Minibinder design against an arthropod tRNA-specific adenosine deaminase 2

Target sequence: MADDVWMEKAFQLAQEALAAGEVPVGCVFLHAGEILATGRNTVNETHNATRHAEMECVDDVVRKCKRSNHSWSEVFKEVEVFVTCEPCIMCAQLLMNIQVKRIVYGCGNDRFGGCGSVINVFEFGTYLPVIQGGMRKEEAVKLLKQFYDGENPNAPNPKLKNPKK

Starting minibinder: MKEEIKKIYKEFKKEIKDLSIKEAIKYFKKNIGKYDGQEILVAFMFLYKEYAEGLKEENEELAEKTRELLEEINEKNPDKAKEFFNAY

All structures and binding outcomes described here are predicted by computation, not measured.

Candidate 1 is p.Met45Glu + p.Glu71Tyr + p.Glu83Asp. Binder Met45 rests against target Ile89, Gln93 and Val121, while the two glutamates only graze the target. The modelled interface deteriorates sharply from the start, and no reliable binding mode emerges. Burying a charge in a largely nonpolar patch is a plausible cause, though untested alone.

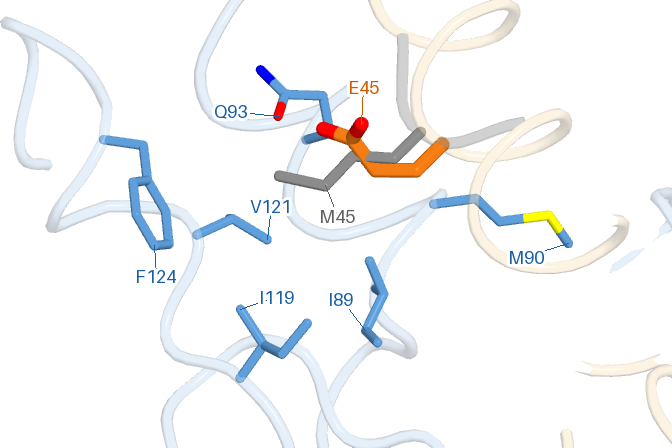
Position 45 in p.Met45Glu near target Ile89, Gln93 and Val121, with the old side chain gray, the new one orange and target residues blue. The close-ups each come from a single predicted structure, whose polar contacts are dashed; the description keeps to bonds found in a majority of the models.

Candidate 2 is p.Leu55Ala + p.Tyr88Leu. Leu55 contacts target Ile98 and Trp72, and the binder's loop residue Tyr88 reaches target Val23, Val25, Cys85, Asn109, Leu144 and Tyr148. Again the modelled interface deteriorates greatly. The binder's placement becomes uncertain, perhaps because both replacements offer less packing surface.

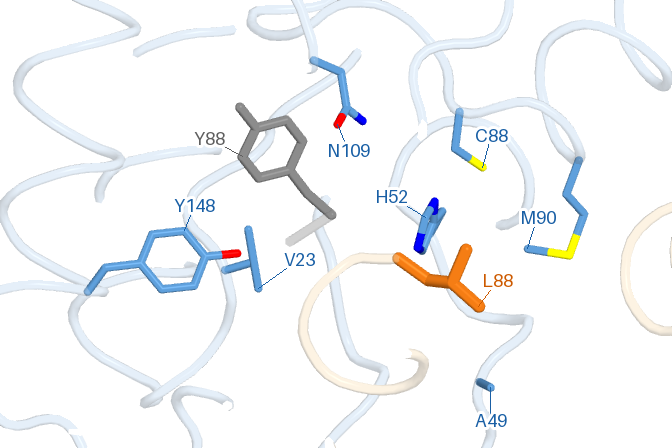
The p.Tyr88Leu site with target Val23, Asn109 and Tyr148.

Candidate 3, p.Tyr51Leu + p.Ala52Gln, alters neighbours in binder helix 3. Tyr51 lies on target Met55 and Leu94 and hydrogen-bonds to Asp59, while Ala52 meets Leu94 and Asn97. A large deterioration of the modelled interface follows, without a dependable complex. Losing the ring or crowding the alanine's space could be responsible.

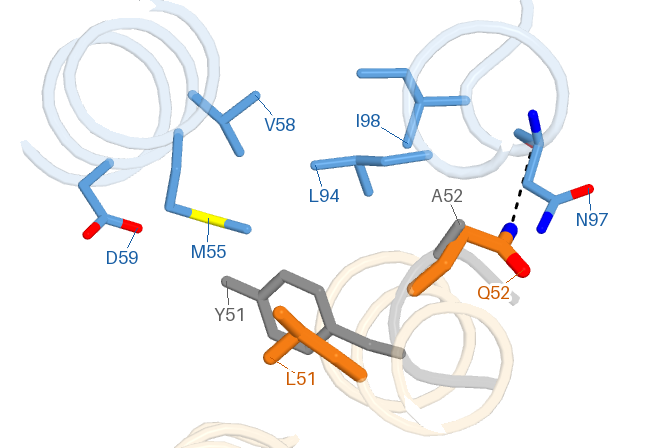
Mutations p.Tyr51Leu and p.Ala52Gln beside target Met55, Leu94 and Asn97.

Candidate 4 is p.Ala52Asp + p.Glu71Leu. Ala52 sits against target Leu94 and Asn97, and Glu71 brushes target Asn48. The modelled interface deteriorates severely, leaving the binding mode unresolved. Like glutamine, aspartate may be too large and polar to lie beside Leu94.

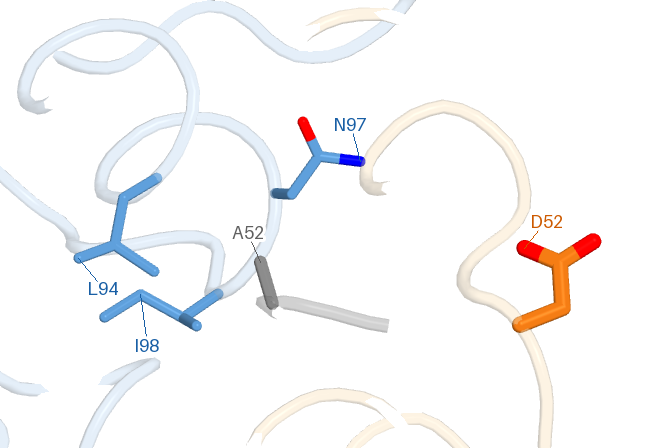
The p.Ala52Asp variant laid onto the earlier pose, with target Leu94, Asn97 and Ile98.

Candidate 5 is p.Met1Ile + p.Glu60Ala. Met1 skims target Arg111, whereas Glu60 forms a salt bridge with target Lys66 and leans on Trp72. The modelled interface deteriorates. Ile1 remains marginal, Ala60 makes no lasting contact, and nearby binder Glu58 loses hydrogen bonds to the target backbone. The missing charge pair is the likelier cause.

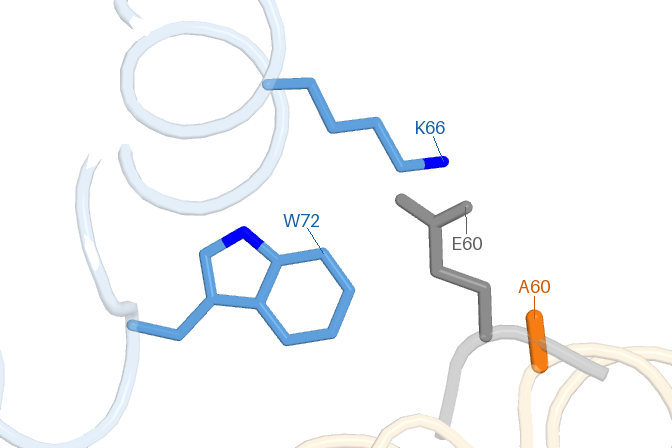
The p.Glu60Ala site with target Lys66 and Trp72.

Candidate 6, p.Tyr88Phe, removes the hydroxyl from the ring that contacts target Val23, Asn109, Leu144 and their neighbours. The modelled interface improves, making this the running best in place of the starting design. Phe88 contacts Asn109 and Leu144, and its backbone hydrogen-bonds to target Tyr148. This mostly nonpolar site may prefer a ring with no hydroxyl to bury, though the contacts alone do not explain the gain.

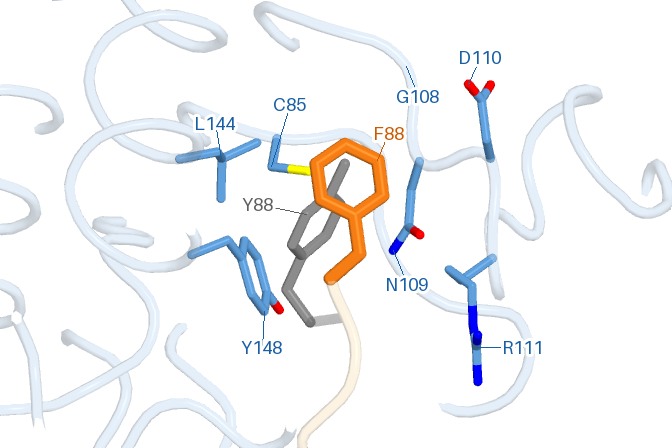
Mutation p.Tyr88Phe among target Asn109, Leu144 and Tyr148.

Candidate 7 is p.Glu58Gln + p.Phe84Ile. Glu58 hydrogen-bonds to target Ser71 and Ser73 and to the backbone of Trp72 and Ser73, while Phe84 touches target Met90 and Phe112. Against the running best, the modelled interface deteriorates markedly. Gln58 only rests on Trp72, and Ile84 keeps only Phe112. A carboxylate probably accepts that cluster of hydrogen bonds better than an amide, but the lost ring may also matter.

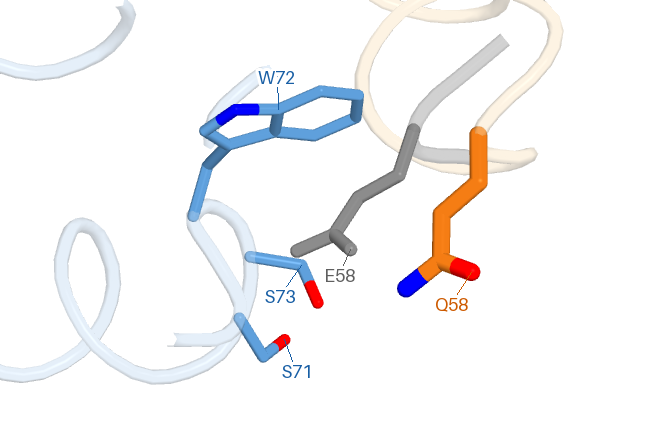
Mutation p.Glu58Gln beside target Ser71, Trp72 and Ser73.

Candidate 8 is p.Met45Trp + p.Tyr51Phe. Met45 now touches target Ile89, Ile119 and Phe124, and Tyr51 lies on target Met55 and Leu94. With this pair the modelled interface improves, and both join the running best. Trp45 keeps methionine's partners, adds Val121 and hydrogen-bonds to Gln93, while Phe51 preserves the tyrosine's packing. The broad indole seems to fill the patch better, although neither mutation is tested separately.

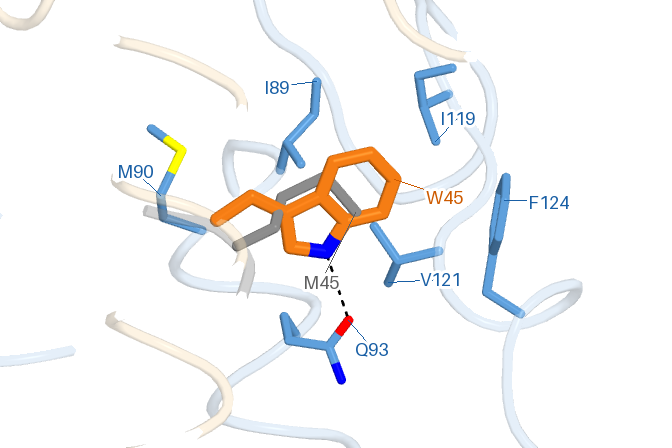
Mutation p.Met45Trp with target Ile89, Gln93, Ile119, Val121 and Phe124.

Candidate 9 is p.Phe85Leu + p.Ala87Thr. Phe85 contacts target Ala49, His52 and Met90, while Ala87 contacts Arg111 and Phe112 and bonds through its backbone to Tyr148. The modelled interface is essentially unchanged, and the running best stands. Leu85 moves to target Val43 and His47, and Thr87 hydrogen-bonds to Asn41 and His52. The binder's loop appears to trade one set of contacts for a comparable one.

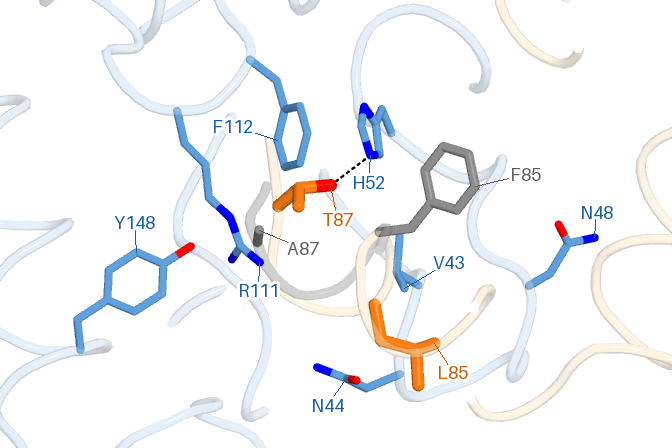
Mutations p.Phe85Leu and p.Ala87Thr near target Val43, His52 and Phe112, with the old binder laid onto the new pose.

Candidate 10 is p.Lys49Gly + p.Leu70Met + p.Ala87Pro. Lys49 touches target Gln93 and bonds through its backbone to Asn97, Leu70 grazes target Thr50, and Ala87 lies against Arg111 and Phe112. The modelled interface improves, so all three are carried forward. Gly49 keeps the backbone bond, Met70 stays peripheral, Pro87 meets target Val23, and binder Tyr48 gains contacts with Thr50 and Cys91. Proline may steady the loop, but its share of the gain is unknown.

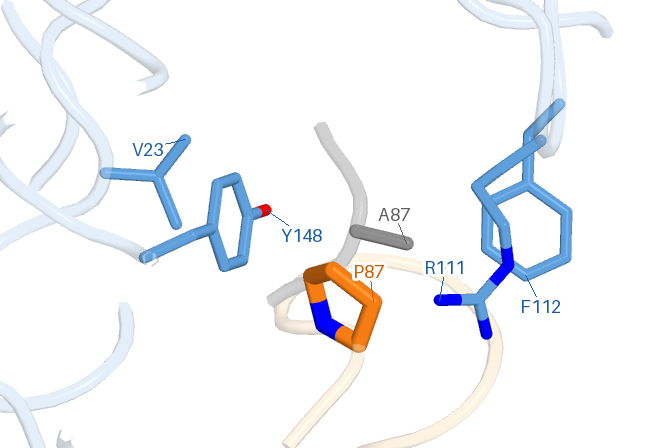
The p.Ala87Pro site with target Val23, Arg111 and Phe112.

Candidate 11 is p.Lys6Glu + p.Tyr48Phe. Lys6 touches target Ile119, and Tyr48 contacts target Met55, Met90, Cys91 and Leu94 while hydrogen-bonding to the Thr50 backbone. The modelled interface deteriorates substantially. Phe48 retains only a contact with Thr50, and Glu6 lies near the like charge of target Glu123. The hydroxyl may help seat the ring, and repulsion may add to the loss.

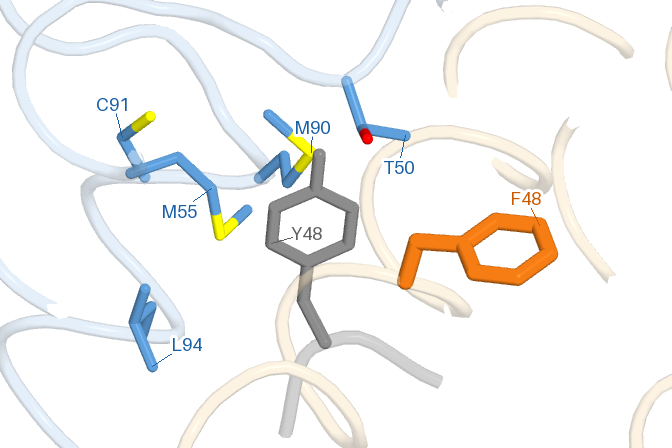
Mutation p.Tyr48Phe among target Thr50, Met55, Met90, Cys91 and Leu94.

Candidate 12, p.Ile5Leu, swaps a helix 1 residue that contacts target Ile119 for its isomer. Here the modelled interface deteriorates. Leu5 touches the same partner, so the contacts offer no explanation.

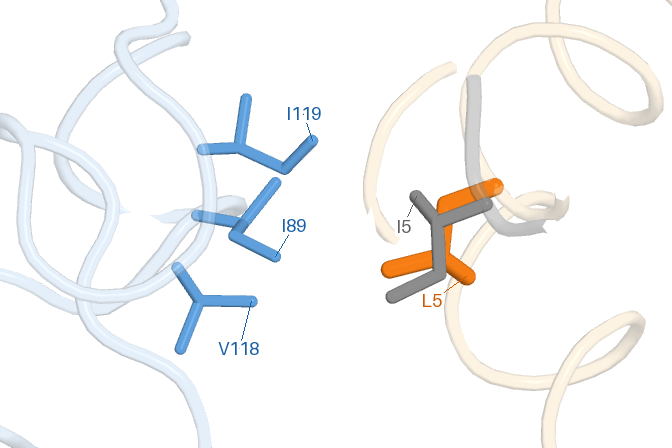
Mutation p.Ile5Leu beside target Ile89, Val118 and Ile119.

Candidate 13 is p.Phe51Ile + p.Glu53Met + p.Glu83Asn. Phe51 covers target Met55 and Leu94, Glu53 hydrogen-bonds to target Asn97, and Glu83 skims Arg111 and Phe112. The result is a steep deterioration of the modelled interface. Neither Ile51 nor Met53 holds a contact, and Asn83 remains marginal. Together with the earlier leucine, this hints that position 51 needs a ring's reach.

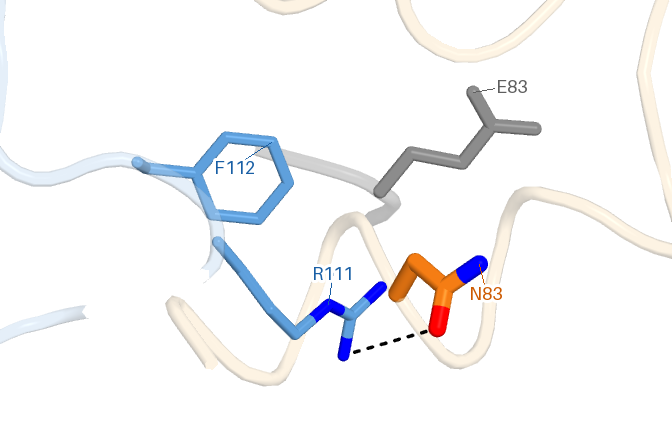
The p.Glu83Asn site with target Arg111 and Phe112.

Candidate 14, p.Ala52Gly, removes the methyl group that meets target Leu94 and Asn97. This alone makes the modelled interface deteriorate drastically. Gly52 scarcely reaches Leu94, the binder shifts, and its Leu41 and Phe44 both leave target Met90. Given the glutamine and aspartate candidates, alanine probably fits a tight space, and it also favors a helix more than glycine does.

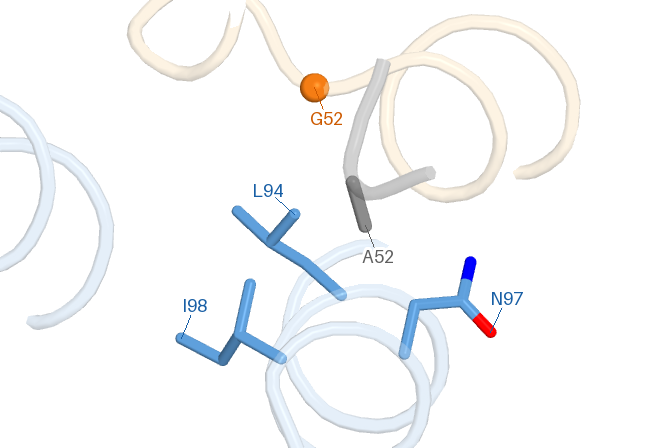
Mutation p.Ala52Gly beside target Leu94, Asn97 and Ile98.

Candidate 15 is p.Leu41Tyr + p.Phe85Leu + p.Phe88Leu. Leu41 touches target Met90, Phe85 touches Ala49, His52 and Met90, and Phe88 currently lies on Tyr148. The modelled interface deteriorates by a wide margin. Tyr41 meets target Ile89 and Phe112, Leu85 meets Val43, and Leu88 meets Asn109 and Leu144. Since Leu85 was tolerated in candidate 9, the added bulk at 41 or the lost ring at 88 is more suspect.

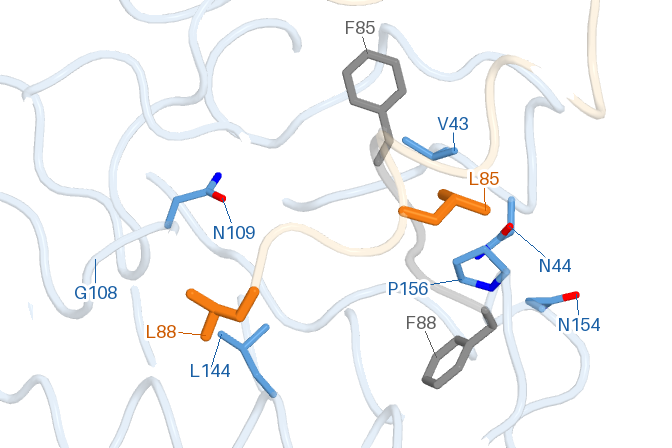
Mutations p.Phe85Leu and p.Phe88Leu near target Val43, Asn109 and Leu144, with the old binder laid onto the new pose.

Candidate 16 is p.Asn74Ile + p.Asn86Pro. Asn74 hydrogen-bonds to the backbone of target His47 and Ala49, while Asn86 only brushes target Val23 and Pro156. The modelled interface improves, and both mutations are kept. Ile74 rests on Ala49, and Pro86 nestles against target Cys88, Met90 and Phe112 with a backbone hydrogen bond to His52. Nonpolar packing and a stiffer loop plausibly outweigh the lost bonds, though the two effects cannot be separated.

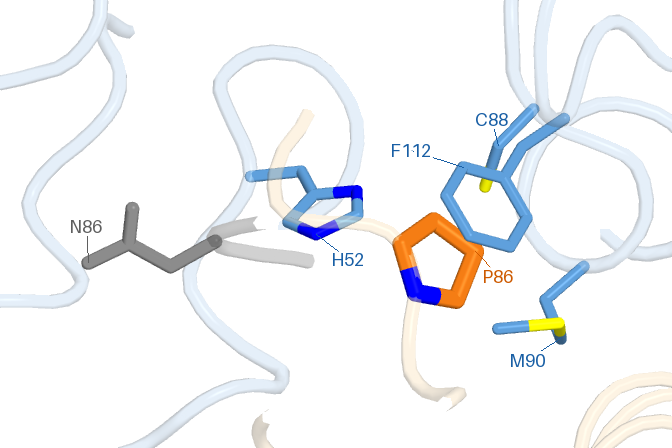
Mutation p.Asn86Pro among target His52, Cys88, Met90 and Phe112, with the old binder laid onto the new pose.

Candidate 16 is the best design overall, with a confidently modelled interface predicted to be far better than the starting one. It carries p.Met45Trp + p.Lys49Gly + p.Tyr51Phe + p.Leu70Met + p.Asn74Ile + p.Asn86Pro + p.Ala87Pro + p.Tyr88Phe.

Final minibinder: MKEEIKKIYKEFKKEIKDLSIKEAIKYFKKNIGKYDGQEILVAFWFLYGEFAEGLKEENEELAEKTRELMEEIIEKNPDKAKEFFPPF

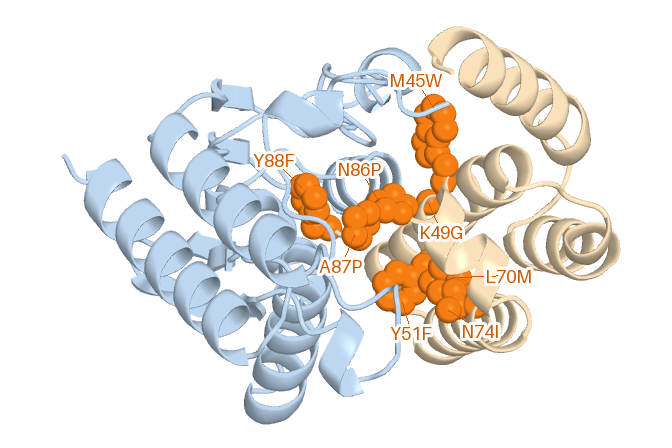
The final complex, with the target pale blue, the binder pale orange and side chains that differ from the start as orange spheres.

The predictions favor a binder whose helix 3 covers the target's nonpolar surface: Trp45 on Ile89, Ile119, Val121 and Phe124, Tyr48 and an aromatic residue at 51 on Met55 and Leu94, and a small Ala52 against Leu94 and Asn97. At the edges, they favor isoleucine at binder position 5 and glutamates at 58 and 60, facing target Ser71 to Ser73 and Lys66. In the binder's terminal loop, they favor prolines at 86 and 87 near target Phe112, followed by Phe88 beside Leu144 and Tyr148.

Single mutations support only Phe88 over tyrosine, Ile5 over leucine and Ala52 over glycine, so the other preferences are less certain. On that tentative basis, the predictions argue against acidic residues at binder positions 6 and 45, larger polar residues at 52, aliphatic replacements for the rings at 51 and 88, and removal of the Tyr48 hydroxyl or the charges at 58 and 60.